The target is a GatB/YqeY domain-containing protein from Prevotella, and the sequence used here may cover just one domain of it. The site is a mostly helical surface together with an adjoining loop, and it offers charged side chains, hydrophobic patches and exposed backbone.

Target sequence: MIHAQIDELIRNAMKAHENDKRDVLRLIKTEFLKYNTSKEGAGKEMDEEKEFAILKKMVAQRQDAIAQYNKANRPELAEKERKELDIISGFLPAVPTEEELTACAKSVIEARPEANMGIIIKEVKAQLPMADGKTLAGIVRGLLN

The binder is an antibody Fv, which starts as: VH: EVQLQQSGPELVQPGASVKISCKTSGYDFTSSIIHWVKQSHGKSLEWIGGIRTLFDKTSYKQSFKDKATLTVDKSSSTAYMELNSLTSEDSAVYYCATGTLKYWGQGTLVTVSA VL: DILLTQSPAILSVSPGERVSFSCRASQSVGNNLHWFQQRINGSPRLLIEYTSALVSGIPSRFSGSGSGTDFTLTINSVESEDIADYYCQQDYNGRPTFGSGTKLEIK

The predicted pose of the binder on its target:
Amino acid sequence: MIHAQIDELIRNAMKAHENDKRDVLRLIKTEFLKYNTSKEGAGKEMDEEKEFAILKKMVAQRQDAIAQYNKANRPELAEKERKELDIISGFLPAVPTEEELTACAKSVIEARPEANMGIIIKEVKAQLPMADGKTLAGIVRGLLN
Amino acid sequence: EVQLQQSGPELVQPGASVKISCKTSGYDFTSSIIHWVKQSHGKSLEWIGGIRTLFDKTSYKQSFKDKATLTVDKSSSTAYMELNSLTSEDSAVYYCATGTLKYWGQGTLVTVSA
Amino acid sequence: DILLTQSPAILSVSPGERVSFSCRASQSVGNNLHWFQQRINGSPRLLIEYTSALVSGIPSRFSGSGSGTDFTLTINSVESEDIADYYCQQDYNGRPTFGSGTKLEIK
């Protein structure tokens, strides 16, 4: 769980004098704190799916910023955003393959033969938080027919 | 300035292994992604896999899971790809690249002689 | 894996002509579709990222458009230095794939 490691990661970046990494880690910590104090997150413990959702949003923001700075002919700012994007993306695993999703979905169906499609999808995404929702839904639909 | 410097060309016999290095500079190696890409002569680019350096977490294209092994040495800011059990079909140029694929190494030619 | 289909395989044009390269994805990739140029004996060079964002240092005659599954790279007025192979690439799912490429030739 990234939120449990974030303070140690920040300390290690400070000791190594990795200023860009330190600054990005502090931004990540801030976004986790914003969730924990929001109406949605208050009183809840953060899970991997929510951590990855926050990080994916931060990635999208940097992608958009890169595009905007390039359009404005501000390449030095675009490269700063690219450095942040690379660091944030390093925390995100690859999206599971269709084979991995199928194997996980079959396991869930076998363990819970009465579960509907929504329950199966929820349990697969709990095990594979980066699962593409559309791809997973198609796989589960096929397995239940 | 981000730079990726790859090890030099390799001429090897079938059945051998090769380990290609990719040394980075100007790039935050410790929490980033390094991708590896194959290009056979006259053919398209084919993603082999990537390594997320923070947790040493790898992902591979299915066809390369038993062919390639990706590793990193964080102290030297160097990524490695080892190709095993080489055949003539492994003859290609191999590239490393940063996670956004903006910065590429110069390529390493691997030739597997019959 | 997400399949990227490029057409045509070869474009042959005269200098100064407008040329367009087509890329179709097997599923939606949102805007995570990028374009590369590769000259003979060169490494791939990123031209356009996120569908339409021109990378710094790339000439303004290059542009990109599209969304979802259908994408286009355009060179408004082809120059001799543009002789190269052109590839589309997606990274929507953290598993990059490349199109088969389109070779640009000058008549």

Residues are numbered sequentially along each chain, not by an antibody scheme. All structures and outcomes here are model predictions, and none has been tested in an experiment. Each step makes one or more replacements in the running best, initially the starting design.

We begin with light-chain A53G in CDR-L2, where the alanine rests against target A67. What happens to predicted binding is that it stays about level, and the running best is unchanged. The glycine only grazes target N70, while heavy-chain Q62 and K65 pick up target E99 and E100. The methyl contact may matter little, or these gains may offset its loss.

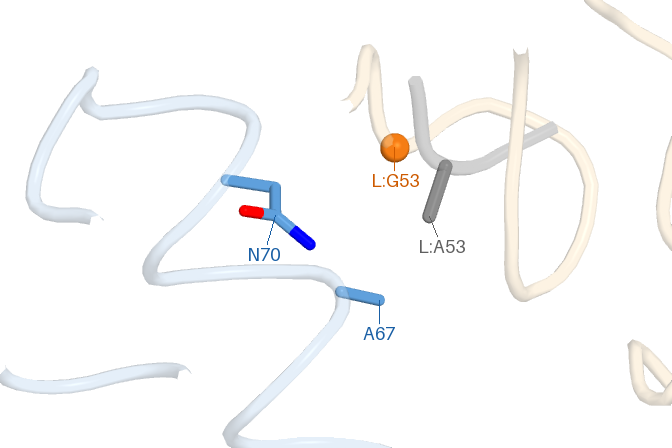
Light-chain A53G, with the old side chain in gray, the new residue in orange, and target A67 and N70 in blue. Throughout, dashed lines are the polar contacts of just the one model drawn; the text follows the consensus of the predictions, so the two can differ.

Next comes light-chain R95H in CDR-L3. The arginine lies against target A94 and T97 and hydrogen-bonds to the backbone of target V95. Introducing the histidine sharply decreases predicted affinity, so the arginine stays. The variant cannot be placed reliably on the target. Histidine is shorter and mostly uncharged, and probably cannot reach the loop backbone as arginine does.

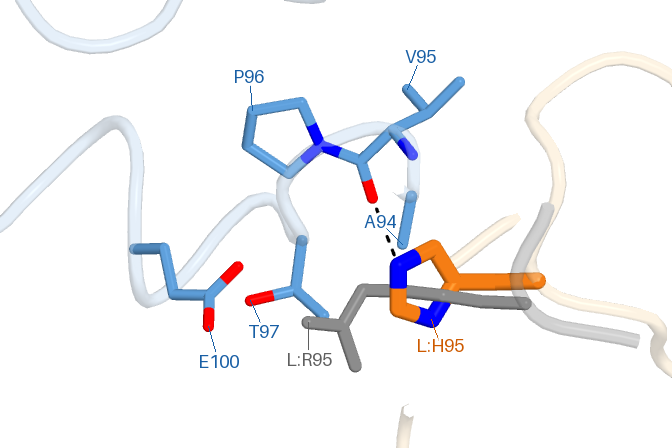
Light-chain R95H, with target A94, V95, P96, T97 and E100.

The third step combines heavy-chain S32R and K102Q with light-chain Y50H. S32, in CDR-H1, skims target D86, I87 and G90. K102, in CDR-H3, forms a salt bridge with target E79 but lies against the like-charged target R82. Y50, in CDR-L2, contacts target Q63. Modelled binding worsens greatly, and all three are dropped. With no dependable pose to inspect, we cannot assign the loss to any one replacement.

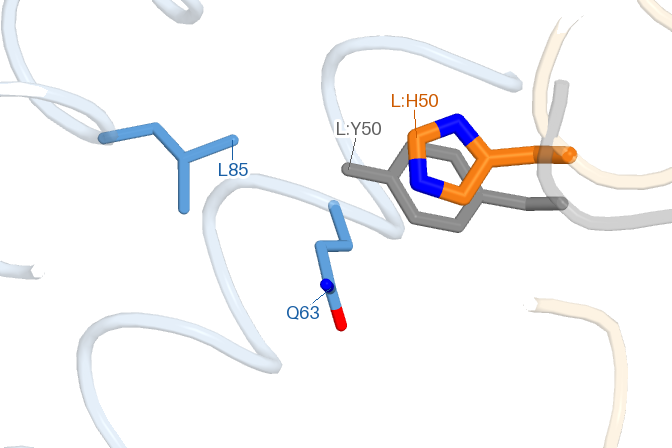
Light-chain Y50H, with target Q63 and L85.

Now take heavy-chain S31K, L54V and T100R, one in each heavy-chain CDR. The serine touches target K21, the leucine target F91, and the threonine target R82 and L85. What happens to computed binding is that it falls steeply, and the set is discarded. The pose is uncertain. Adding positive charges beside target K21 and R82 is a plausible cause, though the shorter valine could also contribute.

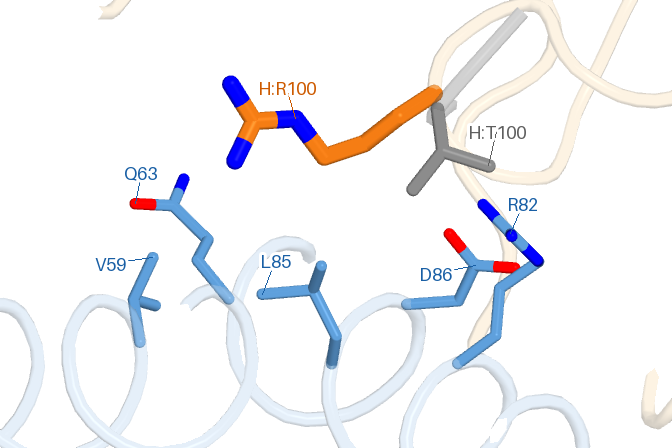
Heavy-chain T100R, with the variant laid onto the earlier design's pose, among target V59, Q63, R82, L85 and D86.

Light-chain Y50L changes only the tyrosine that meets target Q63. Introducing it greatly lowers expected affinity, so the tyrosine is retained. Again no trustworthy pose emerges, but here the position is isolated. Since leucine is also hydrophobic, the site likely needs something particular to tyrosine, such as its broad ring or its hydroxyl.

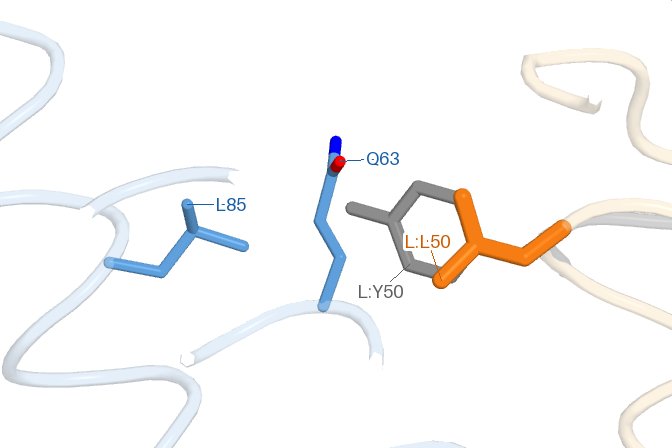
Light-chain Y50L, with target Q63 and L85.

Heavy-chain G99L adds a side chain in CDR-H3, where the glycine makes only faint contact with target D86. Predicted binding improves, and this becomes the running best. The leucine settles against target R82, K83 and D86, and heavy-chain I33 gains packing and a backbone hydrogen bond with target D86. Remember that charged residues have nonpolar stems: leucine probably covers those that glycine leaves bare.

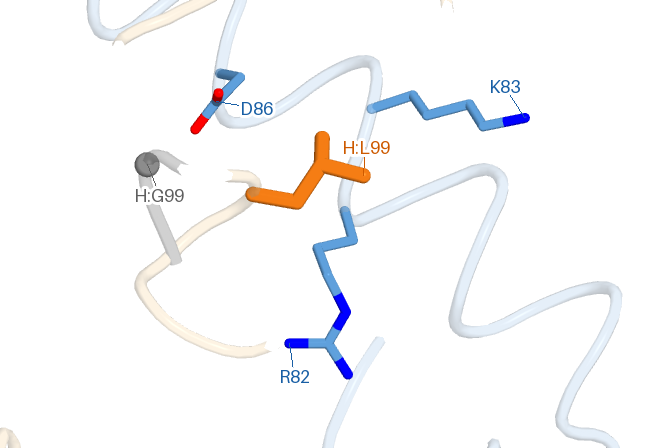
Heavy-chain G99L, with the old binder laid onto the new pose, beside target R82, K83 and D86.

The following step makes heavy-chain T30Y and I33D in CDR-H1 and R52H in CDR-H2. T30 hydrogen-bonds to target E18 and K21. I33 contacts target D86 and S89, while R52 lies on target G90 and bonds to the backbone of target L92. What happens to modelled binding is that it drops a long way, so none is kept. The tyrosine still touches target E18 and the histidine target G90, but both positions lose their hydrogen bonds. The aspartate keeps the backbone bond yet puts a negative charge beside target D86. Lost bonds and repulsion may both count.

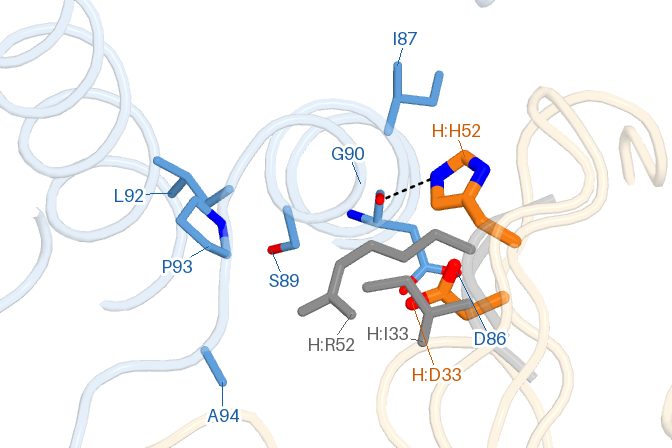
Heavy-chain R52H and I33D, with target D86, S89, G90, L92 and their neighbors.

Consider heavy-chain R52Q and K102Y together with light-chain N93Y. R52 reaches the backbone of target L92, K102 sits by target E79 and R82, and N93, in CDR-L3, pairs backbone to backbone with target V95. Introducing the three increases predicted affinity, and all are carried forward. Q52 now bonds to the backbone of target D86. Y102 lies against target R82, giving up the salt bridge but removing a like-charge pairing. Y93 keeps the backbone bond and extends over target P96 and T97. Heavy-chain K57 also gains bonds to the backbone of target G90 and L92. Relieved repulsion and the new bonds could each help, but no replacement is isolated.

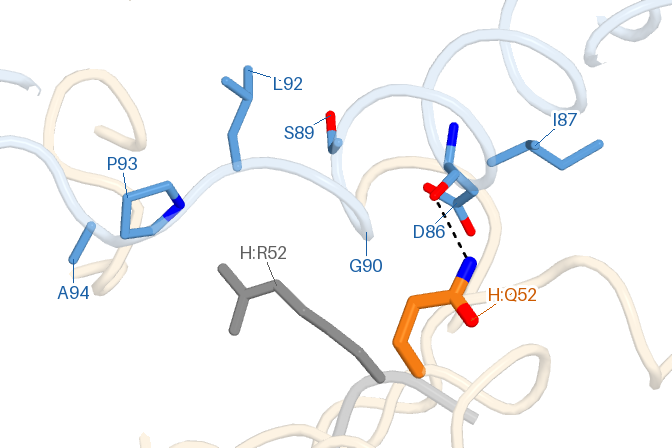
Heavy-chain R52Q, with target D86, G90, L92 and nearby residues.

Heavy-chain S31D and L54F alter a serine that touches target K21 and I87 and a leucine that touches target K21 and F91. Computed binding roughly holds, and the running best stands. The phenylalanine contacts target L9, K21 and L25, the aspartate sits near the like-charged target D20, and heavy-chain Q52 loses its hydrogen bond. Gains and costs may cancel.

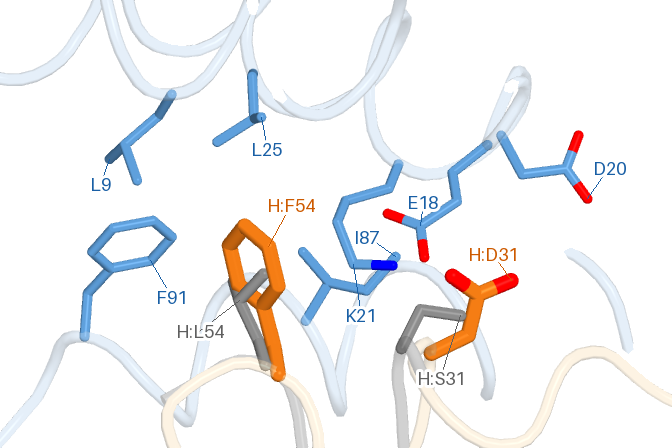
Heavy-chain S31D and L54F, with target L9, D20, K21, L25, I87 and F91.

The next pair is heavy-chain L99F and light-chain A53V. The leucine covers target R82 and K83, and the alanine meets target A67. What happens to predicted binding is that it goes down sharply, so neither is adopted. Both new residues keep those contacts, and the phenylalanine adds packing on target D86, but heavy-chain T30, Q52 and K57 lose hydrogen bonding. Extra bulk at either position may shift the binder out of register.

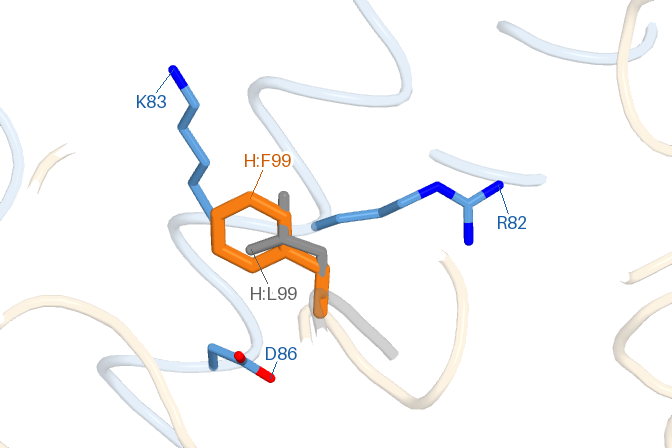
Heavy-chain L99F, with target R82, K83 and D86.

Heavy-chain Y102Q comes with light-chain Q27H in CDR-L1. The tyrosine leans on target R82, and Q27 contacts target T97 and E98, bonding to the latter's backbone. Introducing the pair greatly decreases modelled affinity, and it is set aside. Q102 gains a hydrogen bond to target R82, but H27 hardly reaches target E98, and heavy-chain Y103 loses its packing against target E79. These losses apparently outweigh the new bond, though either replacement could be responsible.

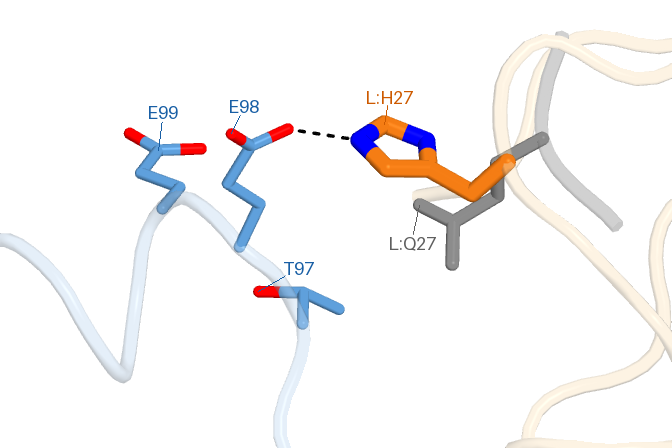
Light-chain Q27H, with target T97, E98 and E99.

We turn to heavy-chain S31M, S32N and F55Y. S31 contacts target K21 and I87, S32 brushes target D86, and F55, in CDR-H2, sits on target L9 and F91. Expected binding worsens, and the set is not kept. The methionine adds target D20, the asparagine bonds to target D86, and the tyrosine keeps the ring's contacts. However, heavy-chain Q52 loses target G90 and heavy-chain T100 loses target R82, so the local gains seem to come at a cost elsewhere.

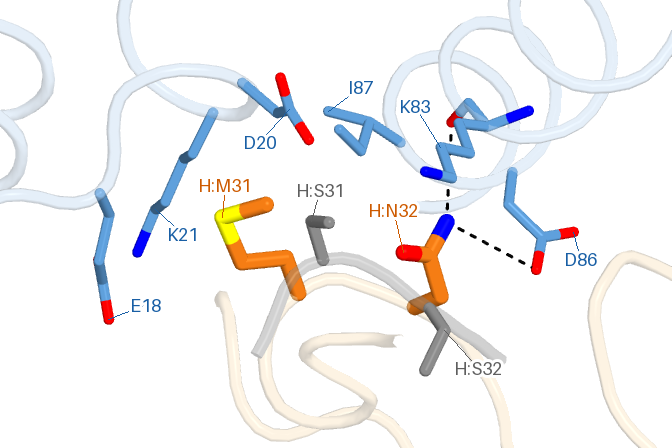
Heavy-chain S31M and S32N, with target D20, K21, D86, I87 and their neighbors.

Heavy-chain I33R replaces an isoleucine that presses against target D86 and makes a backbone hydrogen bond to it. What happens to computed binding is that it goes down, so the isoleucine remains. The arginine keeps the backbone bond, loses the packing and forms no salt bridge, while heavy-chain T30 and K57 lose hydrogen bonds. A compact hydrophobic side chain seems to fit here better than a charge of either sign, consistent with the earlier set containing I33D.

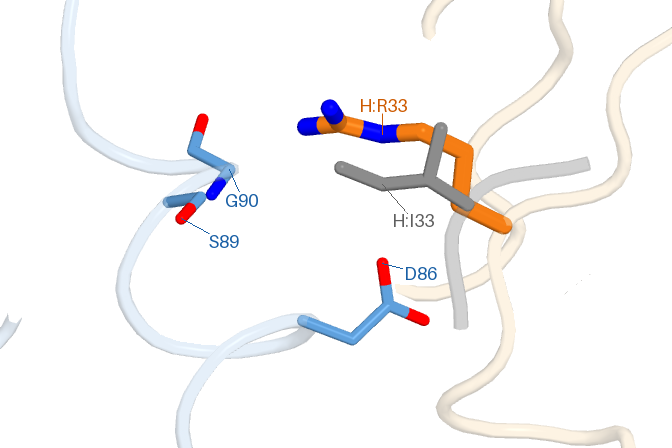
Heavy-chain I33R, with target D86, S89 and G90.

Heavy-chain F55M is paired with light-chain Y93G. The phenylalanine contacts target L9 and F91, and the tyrosine spans target V95, P96 and T97. Introducing both increases predicted affinity, giving a new running best. The methionine keeps target F91, the glycine keeps only the backbone bond to target V95, and light-chain N32 gains a hydrogen bond to target Q63. With packing reduced at both positions, the contacts do not readily explain the gain.

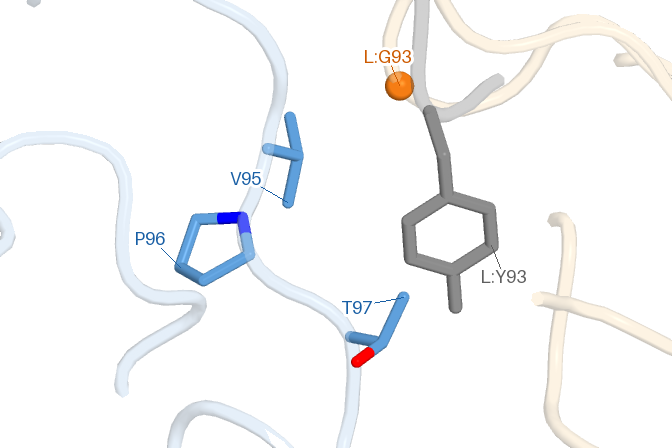
Light-chain Y93G, with target V95, P96 and T97.

Another step joins heavy-chain D28S in CDR-H1 to light-chain S56K in CDR-L2. The aspartate lies near the like-charged target E18, and S56 bonds to target N73 and touches target P75. Modelled binding holds about steady, and neither is carried forward. The repulsion disappears, the lysine keeps target P75, and light-chain S52 and A53 pick up target K71. Against that, the bond to target N73 goes, as do contacts from heavy-chain Q52, L99 and T100, so the effects may balance.

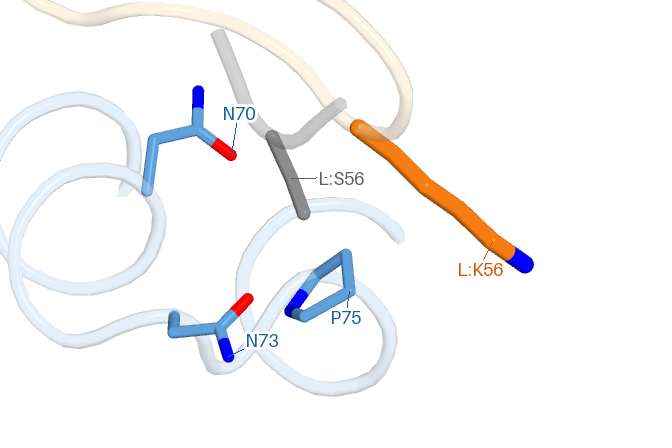
Light-chain S56K, with target N70, N73 and P75.

Light-chain S56W changes the same serine, beside target N73 and P75, on its own. What happens to predicted binding is that it essentially stays put, as does the running best. The tryptophan rests on both target residues, apparently trading a hydrogen bond for packing of similar worth.

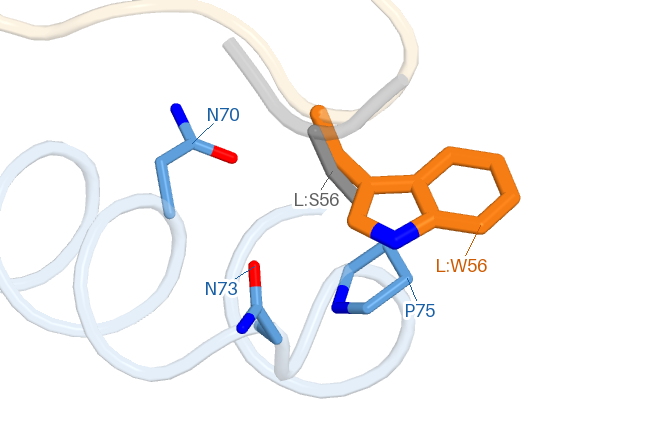
Light-chain S56W, with target N70, N73 and P75.

Light-chain S56Y puts a different ring in place of that serine and its bond to target N73. Introducing it leaves expected affinity about unchanged, and the serine is kept. The tyrosine also lies against target N73 and P75, which suggests a tolerant position.

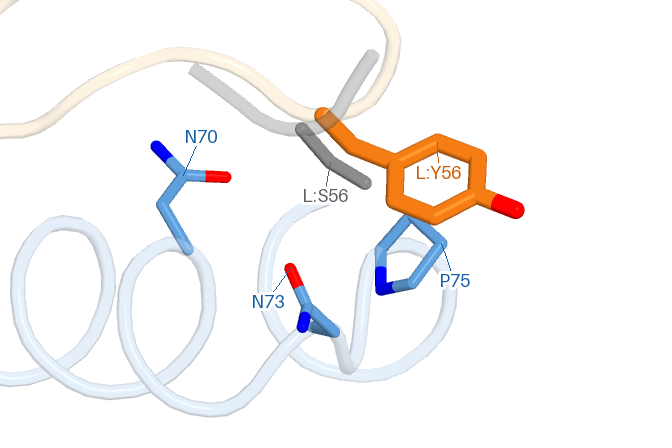
Light-chain S56Y, with target N70, N73 and P75.

The best design overall carries heavy-chain R52Q, F55M, G99L and K102Y, plus light-chain N93G, reached by way of tyrosine. It is predicted to bind far better than the start, and its interface is modelled with confidence.

Final sequence: VH: EVQLQQSGPELVQPGASVKISCKTSGYDFTSSIIHWVKQSHGKSLEWIGGIQTLMDKTSYKQSFKDKATLTVDKSSSTAYMELNSLTSEDSAVYYCATLTLYYWGQGTLVTVSA VL: DILLTQSPAILSVSPGERVSFSCRASQSVGNNLHWFQQRINGSPRLLIEYTSALVSGIPSRFSGSGSGTDFTLTINSVESEDIADYYCQQDYGGRPTFGSGTKLEIK

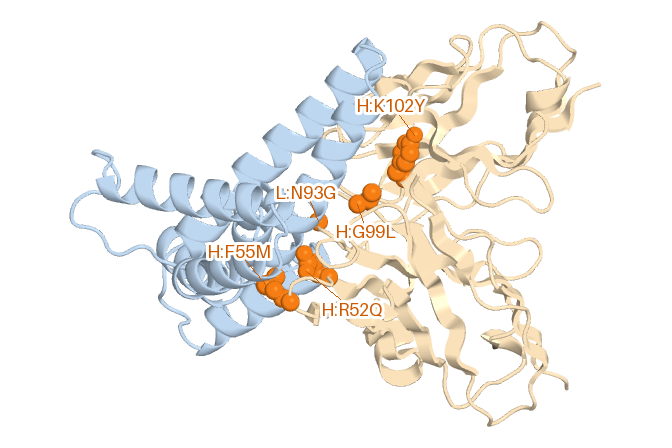
The whole final complex, with the target in pale blue, the binder in pale orange, and side chains that differ from the start as orange spheres.

What does this target want from a binder? On the target helix running through E79, R82 and D86, the predictions favor close packing by uncharged side chains: heavy-chain I33 and L99, each supported by a single replacement, alongside heavy-chain T100, Y102 and Y103. Light-chain E49 supplies a countercharge for target R82, and tyrosine is favored at light-chain 50, against target Q63, I66 and A67.

Around target F91, the favored design places hydrophobic heavy-chain L54 and M55. It meets exposed target backbone with long hydrogen-bond donors, namely heavy-chain Q52 and K57 and light-chain R95, and with the backbone of light-chain G93. Heavy-chain T30 adds bonds to target E18 and K21. The choices at heavy-chain 52, 55 and 102 and light-chain 93 rest only on combined replacements, while light-chain 56 accepts varied side chains.

The predictions argue against histidine at light-chain 95, leucine at light-chain 50 and charge at heavy-chain 33. More tentatively, they disfavor setting like charges side by side, or adding bulk that gains a local contact while breaking hydrogen bonds elsewhere.